Scientist: The target is demethylluteothin O-methyltransferase from Streptomyces thioluteus.

Target sequence: MTTTSASTTDHLIDQQVIDGQAGYTKSFLNIYDLAVFKGTAPLAWHCSPAVSRQMYDTCLGANHVEIGVGTGYLLDNATFPVADPKITLVDLNPNSLAHTAQRLNRYDVTTVRANVLEPLPLEERAYDSVGMSYLLHCVPGSIKEKGIALKHAAAVVRPGGVVFGATVLSSGVPVSARGRWTMNYLNKRGDFHNQEDNYDDLRDQLAQYFPRFQLTSRGCVGIWRAWTTD

Starting minibinder: MPPWYNVFTYYNKGRGRSVIIPVPEDDDDEDALRLFLFDDNDDSDDDDAEDAAIDRFVRREREKWERYRRR

Here is the predicted structure of the unmutated complex.
Amino acid sequence: MTTTSASTTDHLIDQQVIDGQAGYTKSFLNIYDLAVFKGTAPLAWHCSPAVSRQMYDTCLGANHVEIGVGTGYLLDNATFPVADPKITLVDLNPNSLAHTAQRLNRYDVTTVRANVLEPLPLEERAYDSVGMSYLLHCVPGSIKEKGIALKHAAAVVRPGGVVFGATVLSSGVPVSARGRWTMNYLNKRGDFHNQEDNYDDLRDQLAQYFPRFQLTSRGCVGIWRAWTTD
Amino acid sequence: MPPWYNVFTYYNKGRGRSVIIPVPEDDDDEDALRLFLFDDNDDSDDDDAEDAAIDRFVRREREKWERYRRR
């Protein structure tokens, strides 16, 4: 049994990361869910909320890792392929981990504080599915730099398992005037780091780490599912 | 006036193909529920025929887009 313990990842969390989490108090996270998933995705990104439901319905496995857990909204509203899934939550934000673990307490949940830009402290090739929903656009760096997160996700998924996710792109996809304004605002606040995130770089990073994948766009959102064939 | 469009990329064993599908601005999002171009096990089909169909589709859409853009 893998247990979560105090680890070296705690002192990798610097003040810059802590300051960026200031908007994620418990009350704000609940309101944020409704605004983001019911309002902003269709209005700003031109991407239906049904997209997230279909992504999870298609990709979730019985032993699942979620990287970038937010408030747990997507997993809480998803249907797993078994009645008693195992869920490993990976995030740098301890408030997000605690909130999401409580929200999902009907399941077997393990939490791990980790930075996806480093190798994950998880067993390699052990998990049925890995989700990275709406994470990359919040991670500093270009997709060419932060795409290493896809390599780290690939390392823990079992042969034949799936890595899936979504991210808000700033080019290579259509972006509405409302979407552009919203994206600029969130980048100025430091909530987004997607000014150079584009469809082609995401495609190229997926091709670097996965022998097989599908990538599609809806509005300015890129959505993928990818498989290792080891 | 730029149209809405979806991009699809599929990639397998070093072979990748991307296509662009224009989407009517006011269409019902129920059609968007079909996220992924091909479901499991469709890889057993004739890859060469599929590639050719995608090529024809891409060529037709590019020609339509170029005519639209000239308006």

Colleague: Every structure and binding outcome here is a computed prediction, not a measurement.

Scientist: What does W4D/L35D/F36W do to the starting binder?

Colleague: It is predicted to be damaging. In the binder's loops, Trp4 rests against target His46 and Pro174, Leu35 against target Val51, Met55 and Ile223, and Phe36 against target Ile223 and Trp224. Their replacements only graze the target, and the binder shifts. Lost nonpolar packing is a likely cause, though the effects cannot be separated.

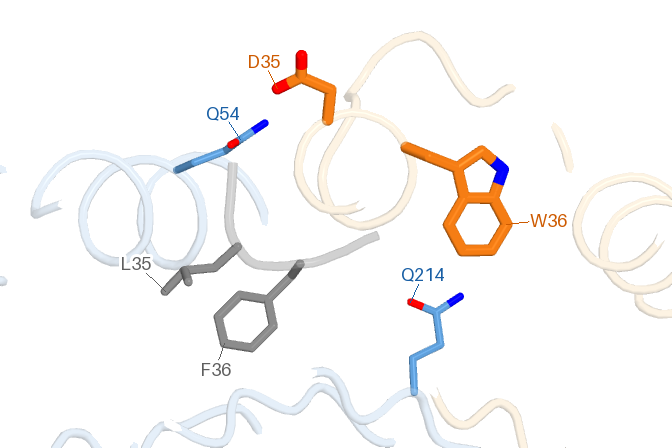
L35D/F36W near target Gln54 and Gln214, with the old binder overlaid on the new pose; old side chains are gray, new ones orange and target residues blue. Only one of the repeated predictions is pictured each time, with dashes for its possible hydrogen bonds; the text goes by what most predictions agree on, which may be fewer bonds.

Scientist: How about Y10W/D39S?

Colleague: The modelled interaction gets much weaker. Tyr10, on the binder's first strand, lies against target Gln214, while its loop residue Asp39 has no steady partner. The new design cannot be placed reliably, so crowding by the larger tryptophan is only a guess.

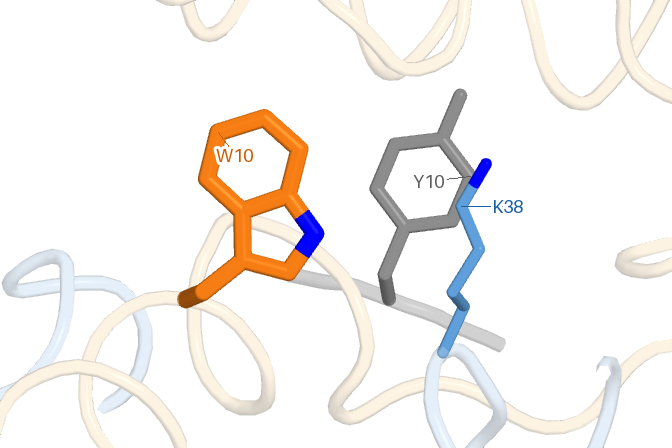
Y10W near target Lys38, with the old binder overlaid on the new pose.

Scientist: And T9L/L35E?

Colleague: That is predicted to be severely damaging, leaving no dependable pose. The binder's strand residue Thr9 hydrogen-bonds to target Tyr199 and sits against target Arg203 and Phe213. Leucine lacks its hydroxyl, while glutamate brings charge to binder Leu35's largely nonpolar site. Either could contribute.

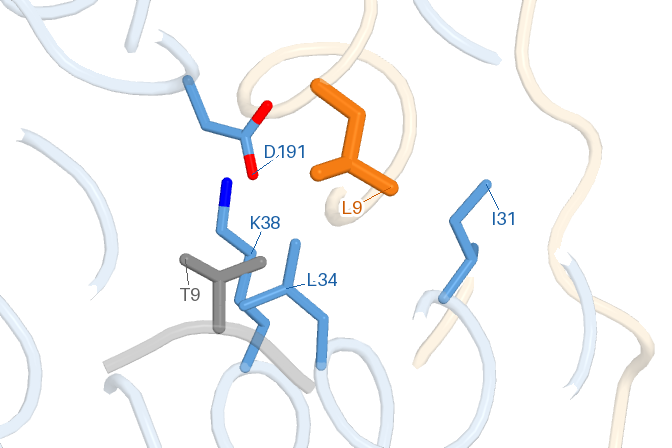
T9L, old binder overlaid, with target Ile31, Leu34, Lys38 and Asp191.

Scientist: What happens with L35A alone?

Colleague: The modelled interaction gets weaker. Alanine keeps none of leucine's contacts with target Val51, Gln54, Met55 or Ile223, and binder Phe36 loses target Ile223 and Trp224. A methyl group seems too short to fill this patch and support the neighbouring ring.

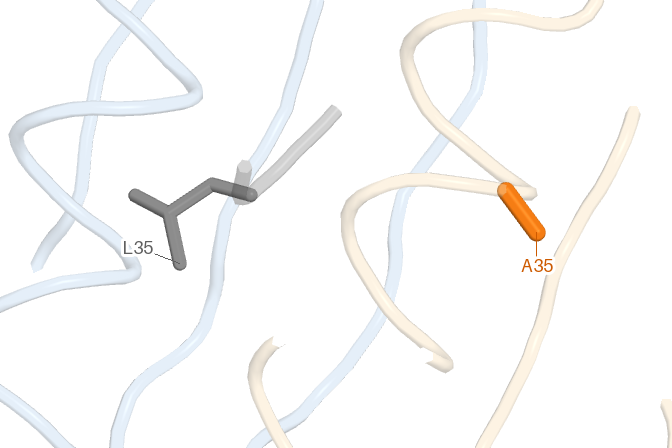
L35A, old binder overlaid, with no target residue near enough to draw.

Scientist: What about F8G/T9D/D29Q?

Colleague: Heavy damage is predicted, and the binder's placement becomes uncertain. Beforehand, its Phe8 only brushes the target and its loop residue Asp29 has no steady contact. Glycine may loosen the strand, and aspartate may fit poorly beside target Phe213, but neither is tested alone.

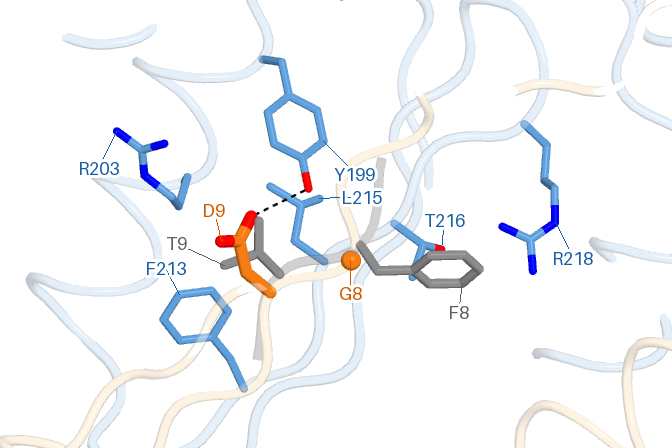
F8G/T9D with target Tyr199, Arg203, Phe213 and Thr216.

Scientist: How does Y5T/Y11V/F38Y fare?

Colleague: The modelled interaction is far weaker, without a trustworthy pose. On the binder's strand, Tyr5 covers target Val173 and Pro174, and Tyr11 covers target Ala207, Pro211 and Phe213. Smaller residues plausibly cannot span these nonpolar surfaces. Binder Phe38, in a loop, bonds to target Arg225 through its backbone, and its replacement's role is unclear.

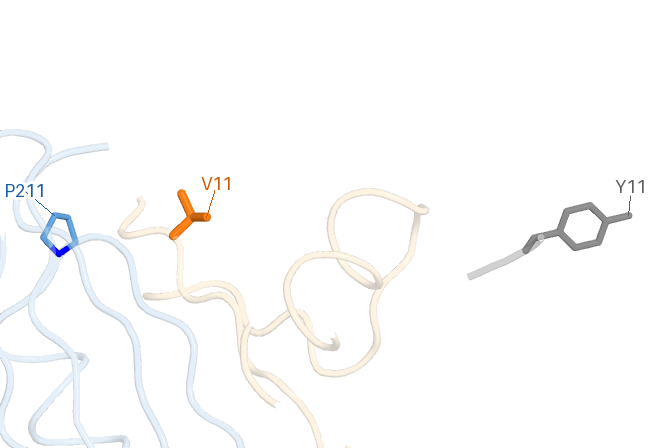
Y11V, old binder overlaid, beside target Pro211.

Scientist: What comes of E25S/D29Q/R34T?

Colleague: It is predicted to be slightly advantageous, and displaces the start as the current lead. All three lie in binder loops, where Ser25 and Gln29 make no steady contact. Binder Thr34 keeps the backbone hydrogen bond to target Arg218 but drops that to target Gln54. Removing positive charge near that arginine may help, although the contacts show no clear gain.

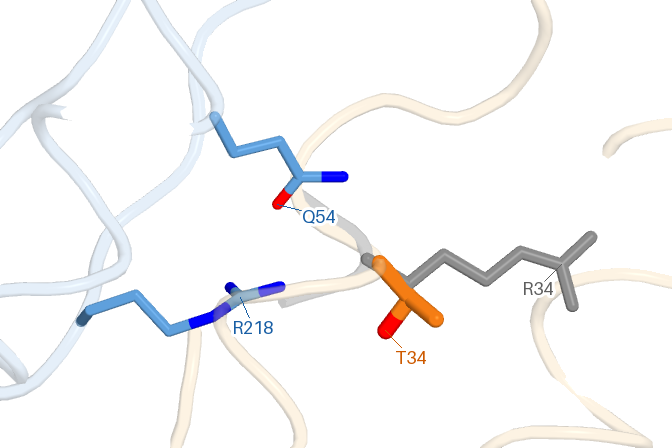
R34T with target Gln54 and Arg218.

Scientist: From there, what does V7H/N12Y/D26T do?

Colleague: It is predicted to be tolerated, with no real change, so the current lead stays. On the binder's strand, His7 keeps valine's packing with target Tyr199 and backbone pairing with target Ser217, and Tyr12 still meets target Arg212. Binder loop residue Thr26 gains a hydrogen bond to target His46, but bonds lost elsewhere may offset it.

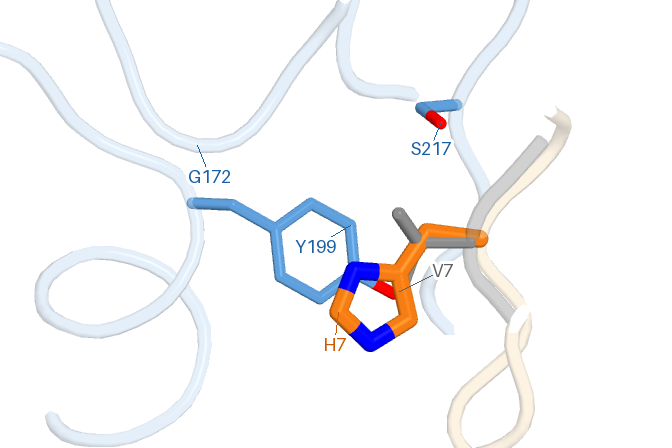
V7H with target Gly172, Tyr199 and Ser217.

Scientist: And W4S/Q29L/F36T?

Colleague: The modelled interaction gets slightly weaker. Binder Ser4 and Thr36 give up the aromatic packing around target His46 and Trp224, respectively, while binder Leu29 finds no steady partner. The pose shifts and binder Leu37 settles against target Thr58 and Arg225, perhaps cushioning the loss.

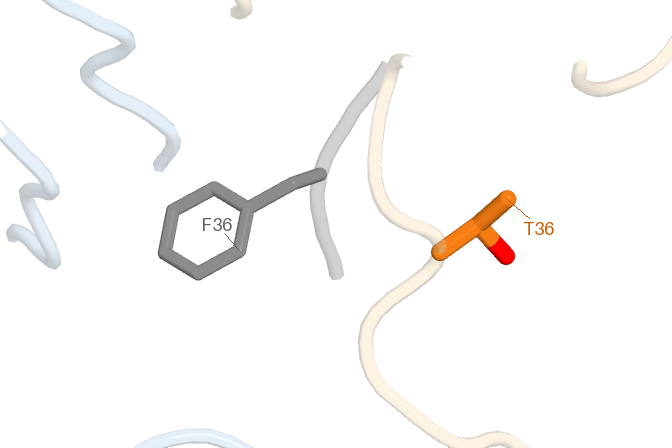
F36T, old binder overlaid, with no target residue within drawing range.

Scientist: What does Y11W do by itself?

Colleague: This replacement is predicted to be damaging. Tryptophan retains target Ala207 and Phe213 but loses target Pro211, and some contacts from the binder's 35–37 loop disappear. Tyrosine's shape apparently suits this end of the strand better than a larger ring.

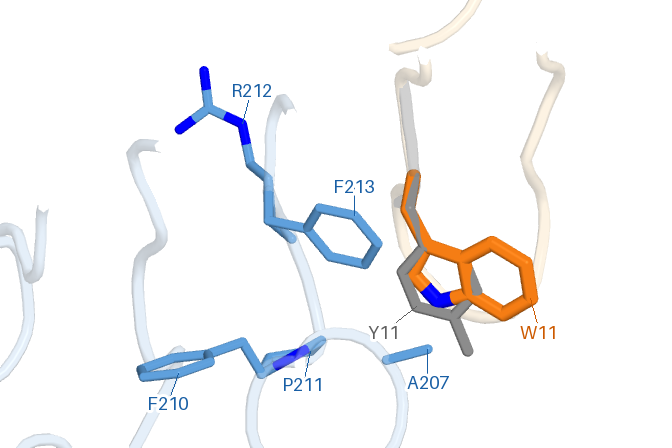
Y11W with target Ala207, Pro211 and Phe213.

Scientist: How about V7R/Q29D?

Colleague: The modelled interaction weakens sharply, and no reliable pose emerges. Binder Asp29 merely restores a starting residue without steady contacts, so suspicion falls on Arg7. Its long, charged side chain may disturb the binder's strand where it pairs with target Ser217.

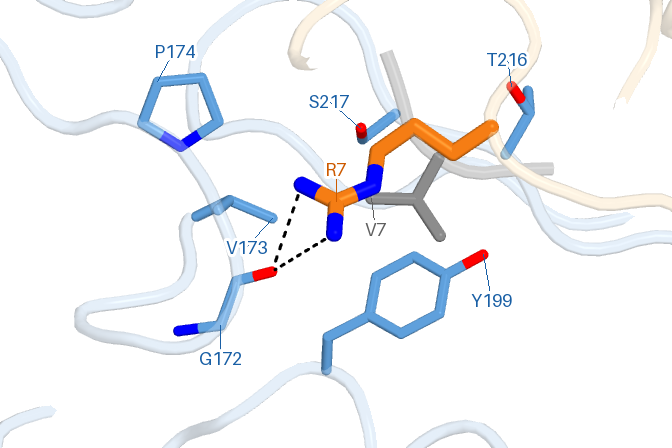
V7R with target Val173, Pro174, Tyr199 and Ser217.

Scientist: What is the outcome of S25E/D39I?

Colleague: A slight advantage is predicted, making this design the current lead. Neither old loop residue has a steady partner. The binder's restored Glu25 makes a backbone hydrogen bond with target His46, its Ile39 grazes target Arg212, and its Phe38 now meets target Thr58. These small additions may explain the gain, but neither replacement earns sole credit.

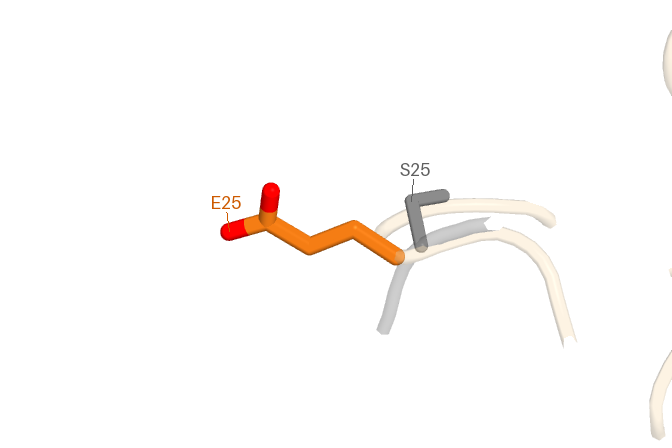
S25E, with no target residue close enough to show.

Scientist: And W4Y/Y10F?

Colleague: The modelled interaction gets slightly stronger, and both replacements carry forward. Binder Tyr4 keeps target His46 but lets go of target Pro174 and Ser176. Binder Phe10 lies against target Gln214 as tyrosine does, suggesting the hydroxyl is dispensable. The contacts do not readily explain the improvement.

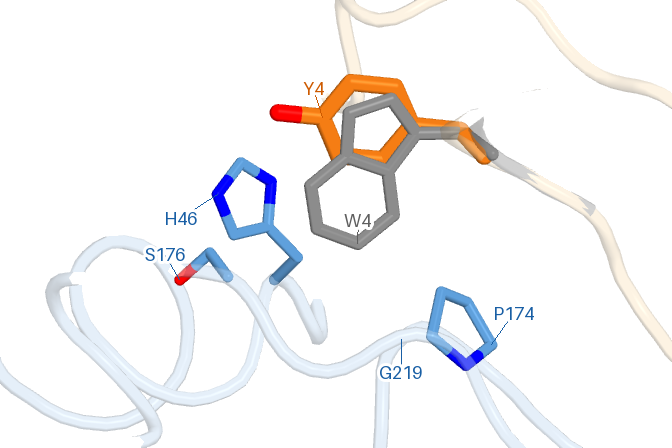
W4Y with target His46, Pro174, Ser176 and Gly219.

Scientist: What happens with Y4W/V7I/L35E?

Colleague: It is predicted to be tolerated, about level with the current lead, which stays. Binder Trp4 regains target Pro174 and Ser176, and binder Ile7 preserves the strand pairing while packing against target Ser217. Binder Glu35 loses all of leucine's steady contacts. Gains elsewhere may compensate, so that leucine is not indispensable in every setting.

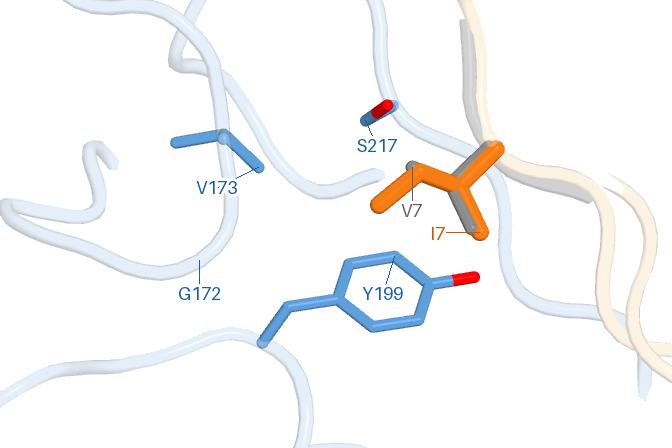
V7I with target Gly172, Val173, Tyr199 and Ser217.

Scientist: What about F8Y alone?

Colleague: It is predicted to be advantageous, and this design becomes the current lead. The binder's Phe8 by now rests against target Thr216 and Arg218. Tyrosine keeps the threonine contact and hydrogen-bonds to the arginine. Its added hydroxyl probably accounts for the gain, offering that polar residue a partner while preserving the ring.

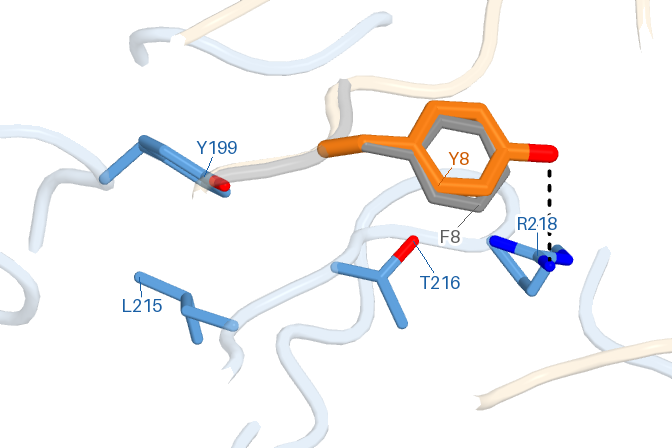
F8Y with target Tyr199, Leu215, Thr216 and Arg218.

Scientist: And Y4W alone?

Colleague: The modelled interaction is essentially unchanged, so the current lead keeps Tyr4. Tryptophan reaches beyond target His46 to Pro174 and Ser176, yet the broader contact brings no predicted benefit. Either ring seems adequate in this loop.

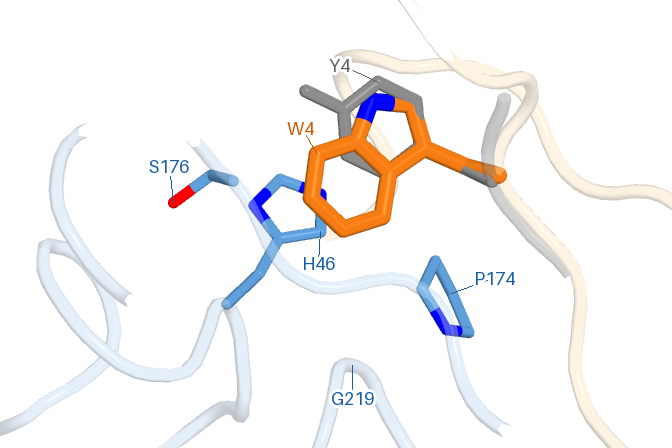
Y4W with target His46, Pro174, Ser176 and Gly219.

Scientist: How does T9Q/T34Y fare?

Colleague: It is predicted to be highly damaging, with no credible placement. Glutamine may be too long for binder Thr9's site between target Tyr199 and Phe213, while tyrosine adds bulk where the binder's loop bonds to target Arg218. Every design replacing binder Thr9 fares very poorly, though each carries other replacements too.

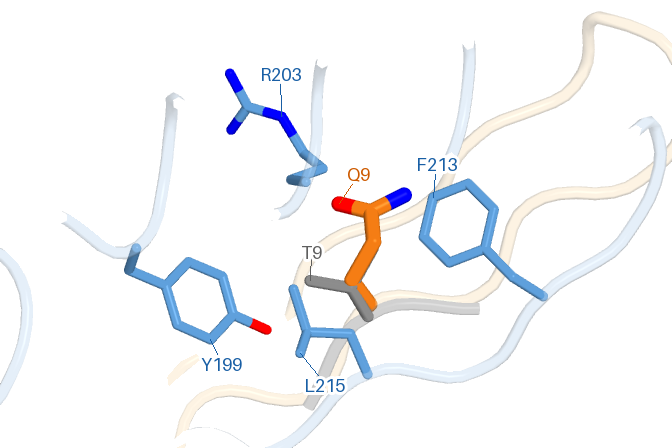
T9Q with target Tyr199, Arg203, Phe213 and Leu215.

Scientist: Which design ranks highest overall?

Colleague: The one carrying W4Y/F8Y/Y10F/D29Q/R34T/D39I, whose modelled interaction is far stronger than the start's.

Its sequence: MPPYYNVYTFYNKGRGRSVIIPVPEDDDQEDALTLFLFIDNDDSDDDDAEDAAIDRFVRREREKWERYRRR

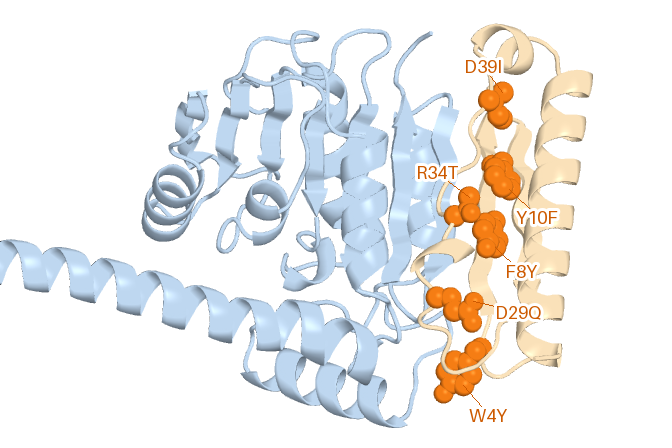
The whole final complex, target pale blue and binder pale orange, with side chains that differ from the start as orange spheres.

Scientist: So what does this target want from a binder?

Colleague: The predictions favor a strand whose backbone pairs with target Phe213, Leu215 and Ser217. Along that binder strand, they favor Tyr5 and Tyr11 over nonpolar patches, Tyr8 bonding to target Arg218, and small, hydroxyl-bearing Thr9 beside target Tyr199. Binder position 7 accepts valine or, in the combinations tried, isoleucine or histidine, while position 10 suits phenylalanine or tyrosine.

In the binder's loops, they favor an aromatic residue at 4 against target His46, Leu35 against target Val51, Met55 and Ile223, and Phe36 against target Trp224.

Single replacements argue against Trp11 and Ala35 in the binder. With less certainty, combined ones argue against replacing its Thr9, introducing Arg7, Gly8 or Trp10, or trading its contacting rings for small side chains. An acidic residue at binder position 35 gives up the packing there and is predicted to be tolerated only in the design that also carries Y4W/V7I.